An isoleucine exposed on a helix, flanked by lysine and arginine side chains, marked the binding site on the SprT-like domain-containing protein from Peptostreptococcaceae. The binder designed against this target was a nanobody. All structures and effects on binding described here were computed, and none was measured in a laboratory.

Target sequence: MYKSWSVEDIRKEMKKMDRILGKKGSELPIKINTRMTRSLGMYKFKIEDKKIVPVCFEFSTKTVSGEYDENTVIGIIRHEYAHYAANDIHKEACGHDRRFKNICELVGAPGKAVMRKNGDKVC

Starting nanobody: EVQLVESGGGLVQPGRSLTLSCAASGFISRFSSVGWYRQAPGKQRELVAAIAGETIVYADSVKGRFTISRDNAKNSIYLQMNSLRPEDTALYYCAAIRVGPDVTEYWGQGTQVTVSS

Structure prediction before any mutation:
């Protein structure tokens, strides 16, 4: 059983990405979602007046409970941050396109949804 | 360990061009990314352009006007800045970053670019 992660642990990791990209993504709300069963993390946003409006990051209890090793949890956090950052840089929803994958390379995040043997994935 | 030294900044009129250079004391090819960042007074430092492997990323505000390049033989990174605007006024930093579980950053001292009529 690996270490568990608090919201502040997640925010500390995101502050590293803030420094690399000159962003404030770590200031977004971070929620641990007990009902999140098929995804390990997500970045939520909305579109208002043709603009991306960041909303929050969410992580499953599986992600933070000590079920995964530190490098895996870091990868999940950086992957969700990369969604935020790609959308913010390009001013549109990038999904998992090339622009998102380029940001993943820059910040050291996996560019694909991370699949676990039990079918969990990072969105 | 690497040291980075920027040059090429100055005062220019809107619409003009500048080339920034960054000389590195170590092999820049060994880093996850190398790039240019800028900080205007009272603002947060922001990404301008970076090279990560074969991938190049530009901030939207400079895309189409700025071109990043590197010369591994000269251990140098360049930023060609065309069609400069007053909004491009900032202190420009060269950075080399290694990203793994830990993040290691090396920054230059910065070179000032001022775009003013």
């Amino acid at each position: 059983m690996y270490k568990s992660w608090s919201v502040e642990d997640i925010r500390k990791e995101m502050k590293k990405m803030d420094r690399i990209l000159g962003k404030k993504g770590s200031e977004l709300p971070i929620k641990i979602n007990t009902r999140m069963t098929r995804s390990l993390g997500m970045y939520k946003f909305k579109i208002e007046d043709k603009k991306i409006v960041p909303v929050c990051f969410e992580f499953s209890t599986k992600t933070v409970s000590g079920e995964y090793d530190e490098n895996t949890v870091i990868g999940i956090i950086r992957h969700e941050y990369a969604h935020y950052a790609a959308n913010d840089i390009h001013k549109e929803a990038c999904g998992h396109d090339r622009r998102f994958k380029n940001i993943c390379e820059l910040v050291g995040a996996p560019g694909k949804a991370v699949m676990r043997k039990n079918g969990d994935k990072v969105c | 360990e690497v040291q980075l030294v920027e040059s090429g900044g100055g005062l220019v009129q809107p619409g003009r061009s500048l080339t920034l250079s960054c000389a590195a004391s170590g092999f820049i090819s060994r880093f996850s990314s190398v790039g240019w960042y800028r900080q205007a007074p009272g603002k947060q430092r922001e990404l301008v352009a970076a090279i990560a492997g074969e991938t190049i990323v530009y901030a939207d505000s400079v895309k189409g006007r700025f071109t990043i390049s590197r010369d591994n033989a000269k251990n140098s990174i360049y930023l060609q800045m065309n069609s400069l605007r007053p909004e491009d006024t900032a202190l420009y930093y060269c950075a080399a970053i290694r990203v793994g579980p830990d993040v290691t950053e090396y920054w230059g001292q910065g070179t000032q670019v001022t775009v003013s009529s």

Residues were numbered sequentially along each chain, without an antibody scheme. The isoleucine, target I20, met binder Y37 from the framework and I97 and V103 from CDR3. CDR3 also reached target R19 and R78, while CDR2 lay along the target helix spanning N102 to L106. Both chains began with an E105. Each mutant was made from and compared with the parent sequence, meaning the best design up to that point.

With T55I+V99I, predicted binding weakened. In CDR2, I55 still touched target N102 but lacked the hydroxyl with which threonine had hydrogen-bonded to target E105. In CDR3, I99 added target I20 to its contacts with V107 and G108. The lost hydrogen bond may have outweighed the extra packing, although neither change was tried alone.

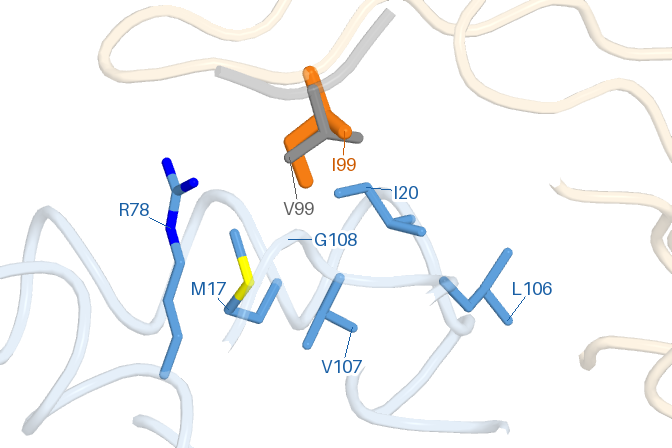
V99I near target I20, V107 and G108, with the old side chain gray, the new one orange and target residues blue. Dashes in these pictures mark polar contacts in a single prediction; the description keeps to bonds found in a majority of the models.

In the P101L+E105R mutant, the modelled bond with the target was weaker than in the parent sequence. In CDR3, L101 lost proline's backbone hydrogen bond to target R78. Binder R105 exchanged a salt bridge with target R19 for a hydrogen bond to its backbone, bringing like charges together. Either change could have been responsible.

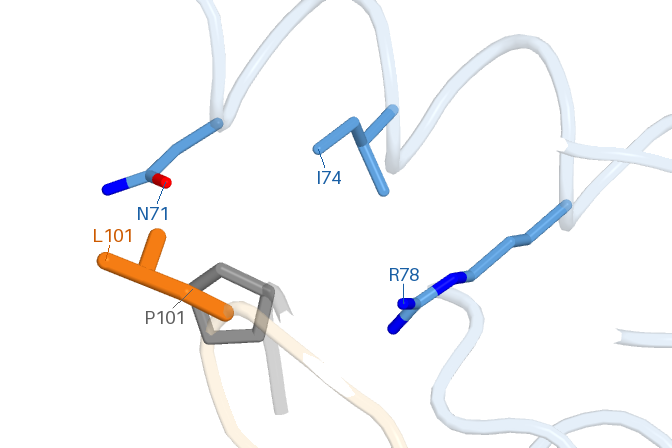
P101L beside target N71, I74 and R78.

For S33D+E105D, the expected strength of binding shrank sharply. In the parent sequence, S33 in CDR1 had grazed target L106, and binder E105 had paired with target R19. The mutant could not be placed reliably on the target, so its contacts offered no explanation.

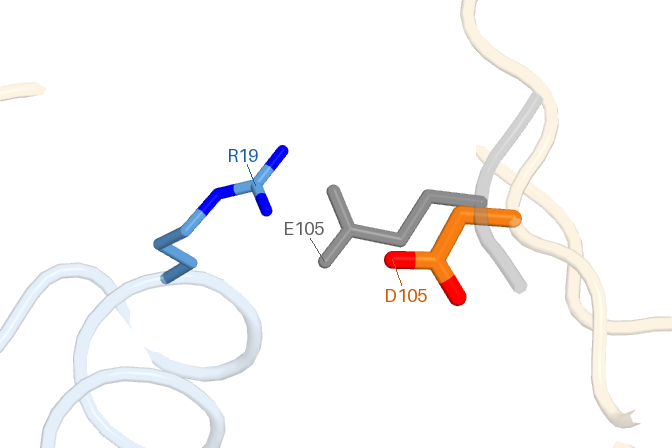
Binder E105D near target R19, with the mutant laid onto the parent pose.

With binder E105M, predicted binding improved, and this mutant became the parent sequence. Methionine gave up the salt bridge and lay against target R19 and I20, suggesting that covering the isoleucine and the arginine's hydrocarbon stem was worth more than pairing charges. Elsewhere, the backbone of binder P101 gained a hydrogen bond to target K16, while binder V99 lost contact with target V107 and G108.

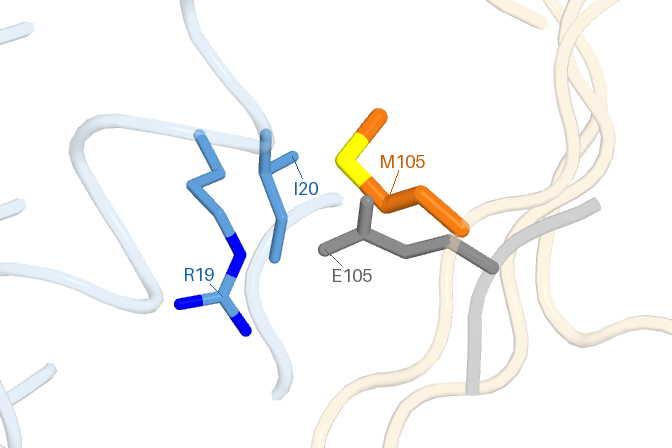
Binder E105M beside target R19 and I20.

In the V103W mutant, the computed bond with the target was far weaker than in the parent sequence. Valine had rested against target K16 and I20, with a backbone hydrogen bond to R19. Tryptophan instead met target V107, G108 and the E105 backbone. The pose shifted and CDR3 lost backbone hydrogen bonds to target K16 and R78, probably because the large ring did not fit valine's place.

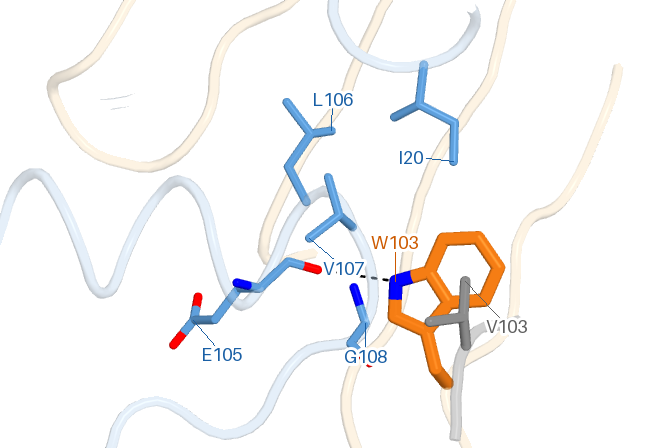
V103W among target I20, E105, V107 and G108, with the parent binder laid onto the new pose.

For G100Q, the predicted strength of binding persisted. Glutamine only brushed target R78 and G108, and the backbone hydrogen bonds from binder positions 100, 101 and 103 disappeared. New hydrogen bonds from the binder V99 backbone to target R78, and from binder T55 to target E105, may have compensated.

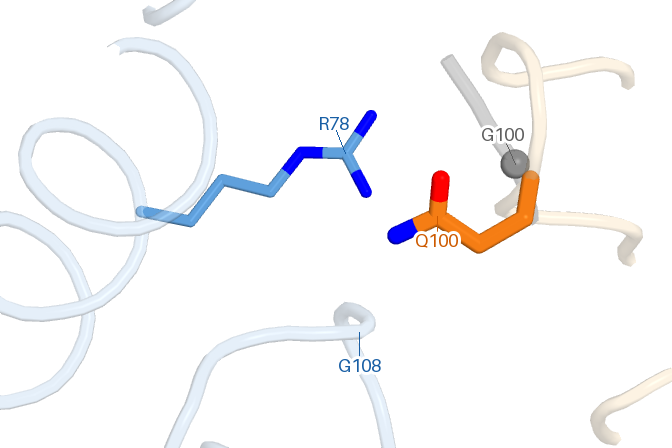
G100Q beside target R78 and G108.

With T55I+V103Q, modelled binding weakened. Binder I55 kept threonine's contacts with target N102 and E105. Binder Q103 stayed on target I20 but left K16 and R19 for R78 and the V107 backbone, and binder D102 lost its salt bridge with target K16. This rearrangement pointed to the longer, polar glutamine, though its effect was not isolated.

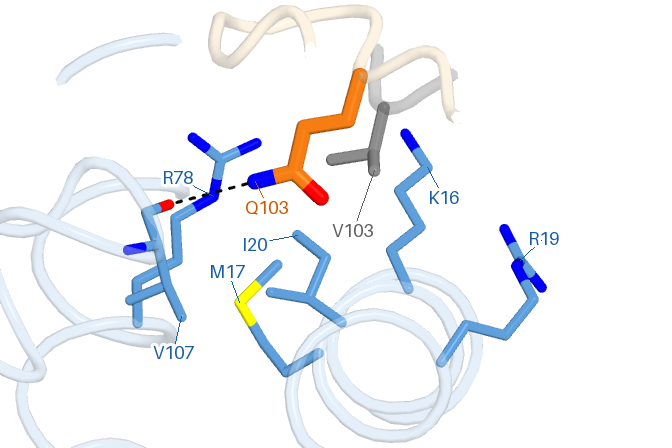
V103Q among target K16, I20, R78 and V107.

In the G100P mutant, the bond with the target was predicted to be weaker than in the parent sequence. Glycine's backbone hydrogen bond to target R78 vanished, as did neighbouring ones to target K16 and R19. Unlike glutamine, proline brought no replacement bond to target R78, perhaps because its ring kept the loop from adjusting.

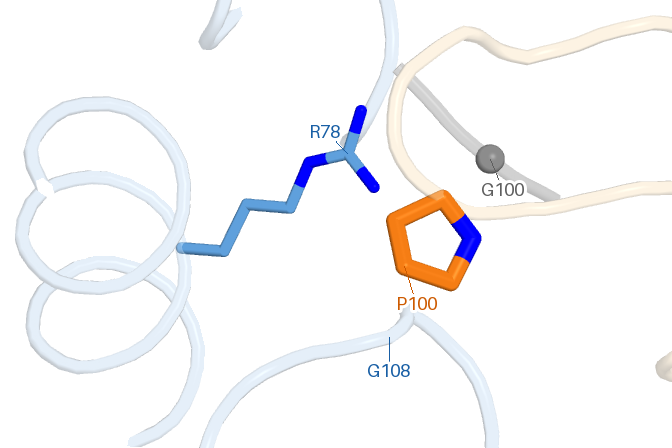
G100P beside target R78 and G108.

For A52V+V57F in CDR2, the computed strength of binding stayed about the same. Binder V52 retained alanine's contacts with target E105 and L106, while binder F57 kept target I103 but left N102. This helix face apparently accepted the larger nonpolar pair without rewarding it.

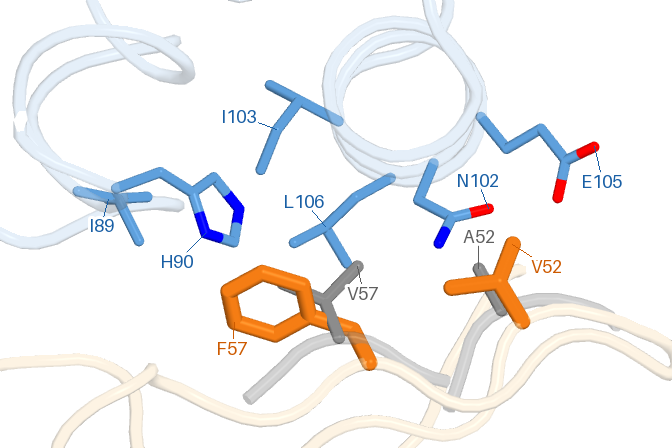
A52V+V57F along target N102, I103, E105 and L106.

With A52N+I56H, predicted binding held steady. Binder N52 traded contact with target L106 for a hydrogen bond to the target E105 backbone, plausibly an even exchange. Binder H56, like the isoleucine before it, scarcely reached target N102.

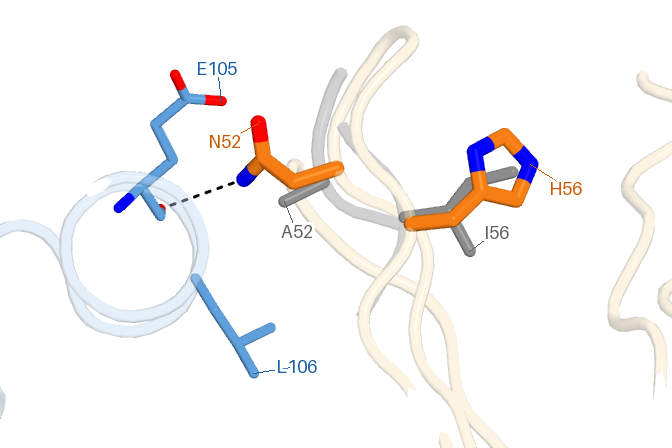
A52N+I56H with target E105 and L106.

In the P101D mutant, the modelled bond with the target was weaker than in the parent sequence. Aspartate preserved the backbone hydrogen bonds to target K16 and R78, so the contacts did not explain the result. Proline's rigidity may have helped to hold CDR3 in shape at this position.

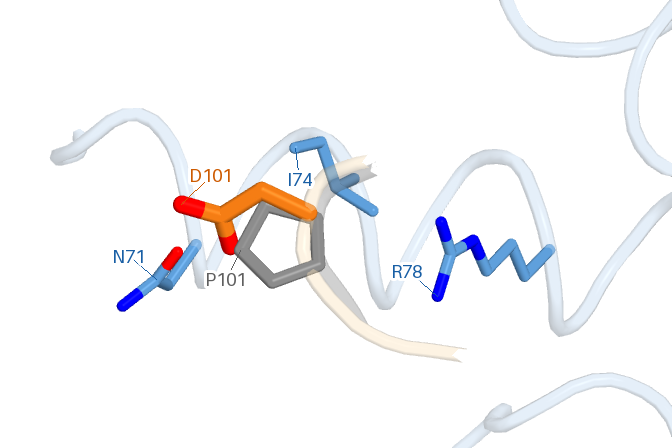
P101D beside target N71, I74 and R78.

For M105W, the expected strength of binding persisted. Tryptophan covered target R19 and I20 as methionine had, with a mixture of gains and losses elsewhere. The position appeared to have room for another large hydrophobic side chain.

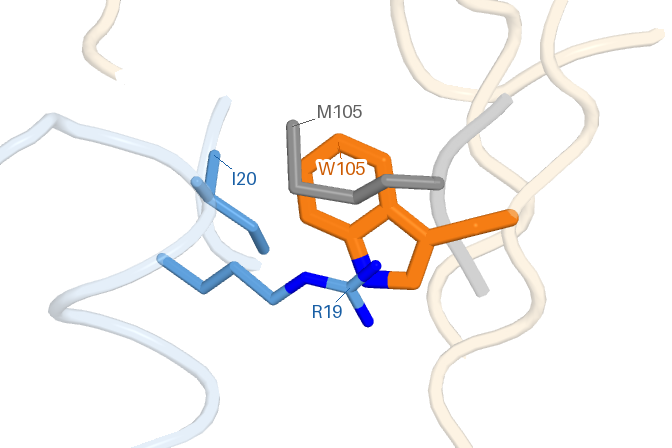
M105W beside target R19 and I20.

With M105A, predicted binding weakened. Alanine lost target R19 and I20 and made no lasting contact of its own. This suggested that methionine's advantage depended on reaching that surface, beyond merely removing glutamate's charge.

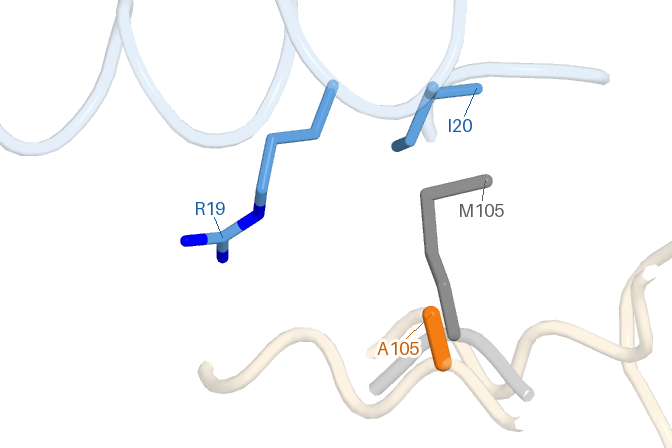
M105A with target R19 and I20.

In the S33N+V57I mutant, the computed bond with the target was about as strong as in the parent sequence. Where serine had only skimmed target L106, binder N33 leaned on it and hydrogen-bonded to its backbone. Binder I57 added target L106 to N102 and I103. Loss of the backbone hydrogen bond from binder V103 to target R19 may have offset these gains.

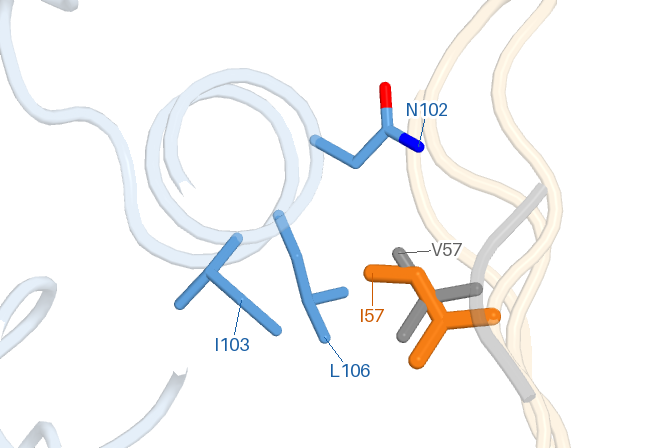
V57I beside target N102, I103 and L106.

For M105Y, the predicted strength of binding was maintained. Tyrosine kept target R19 but left I20, and the pose shifted. Binder Y37 stopped packing against target I20 and gained a hydrogen bond to the R19 backbone, so the ring seemed to be accommodated through a different arrangement.

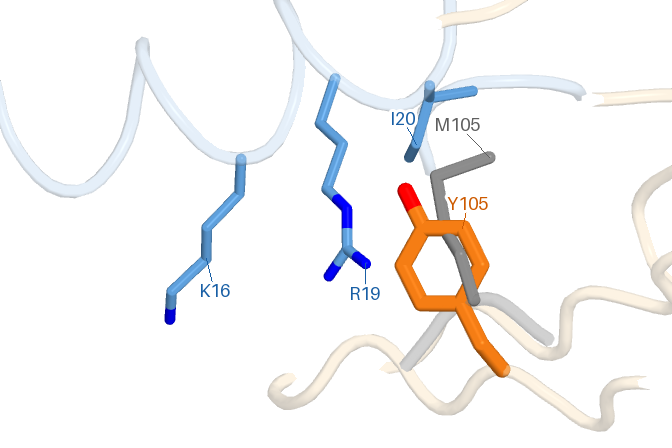
M105Y with target K16, R19 and I20.

With T55A+R98L, modelled binding improved, and both changes joined E105M in the parent sequence. Binder A55 kept the contacts with target N102 and E105, and the adjacent binder I56 gained a backbone hydrogen bond to target N102. In CDR3, neither arginine nor leucine at 98 touched the target consistently. The smaller alanine may have let CDR2 settle closer, but an indirect contribution from R98L could not be excluded.

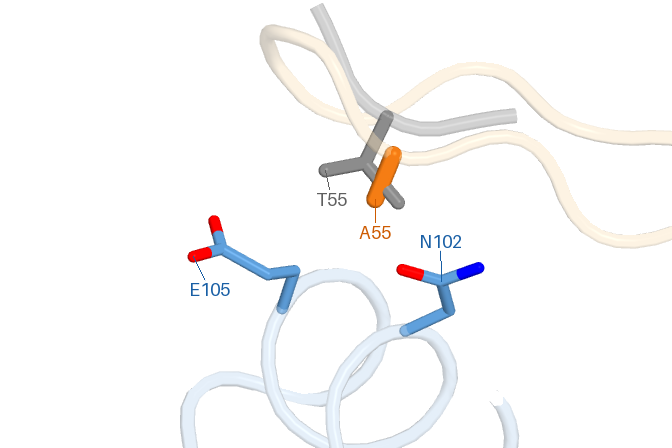
T55A beside target N102 and E105.

In the V57W+Y58W mutant, the predicted bond with the target was far weaker than in the new parent sequence. Valine had fitted against target N102, I103 and L106, whereas binder W57 met I103 and I89. Binder W58 lost tyrosine's faint contact with target I89, and the framework contacts of L47 with target L21 and K63 with target H90 disappeared. The adjacent tryptophans were probably too bulky together.

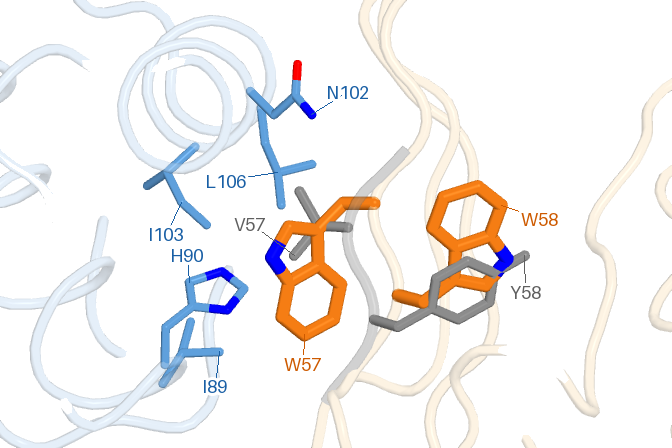
V57W+Y58W among target I89, H90, N102, I103 and L106.

For A52K+Y58I, the computed strength of binding persisted. Like asparagine earlier, binder K52 gave up target L106 and hydrogen-bonded to the target E105 backbone. Binder I58 remained at the margin, near target I89 and H90.

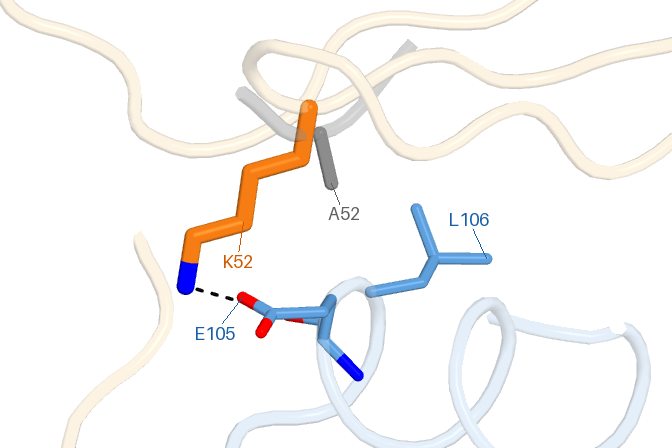
A52K beside target E105 and L106.

With A52Y, predicted binding weakened. Tyrosine kept target E105 but lost L106. Valine had retained that leucine contact, and asparagine and lysine had replaced it with a hydrogen bond, so tyrosine may have suffered from doing neither.

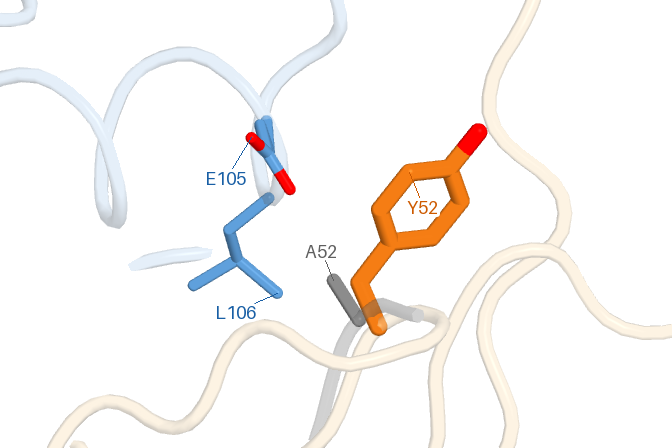
A52Y beside target E105 and L106.

The best design overall carried T55A+R98L+E105M. It was predicted to bind far better than the starting nanobody, and its interface was modelled with confidence.

Final nanobody: EVQLVESGGGLVQPGRSLTLSCAASGFISRFSSVGWYRQAPGKQRELVAAIAGEAIVYADSVKGRFTISRDNAKNSIYLQMNSLRPEDTALYYCAAILVGPDVTMYWGQGTQVTVSS

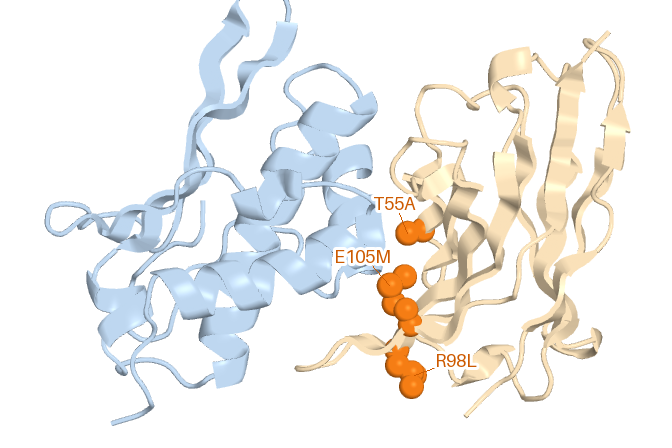
The whole final complex, with the target pale blue, the binder pale orange and the side chains that differ from the start as orange spheres.

Taken together, the predictions favored a binder that covered target I20 with Y37, a compact valine at 103 and a long, largely nonpolar side chain at 105 that also lay against target R19. Tryptophan and tyrosine roughly matched methionine at 105, whereas glutamate and alanine did less well. Binder G100 and P101 presented the CDR3 backbone to target R78 and K16, supported by a salt bridge from binder D102 to that lysine.

Along the target helix from N102 to L106, the predictions favored a closely seated CDR2, with alanine at 55 (seen only alongside L98) and nothing larger needed than alanine at 52 and valine at 57. Framework Q44, L47 and K63 extended the interface to target K24, L21 and H90. The changes to avoid, on the computed evidence, were tryptophan at binder position 103, paired tryptophans at 57 and 58, tyrosine at 52, proline at 100, aspartate at 101, and very small or charged side chains at 105.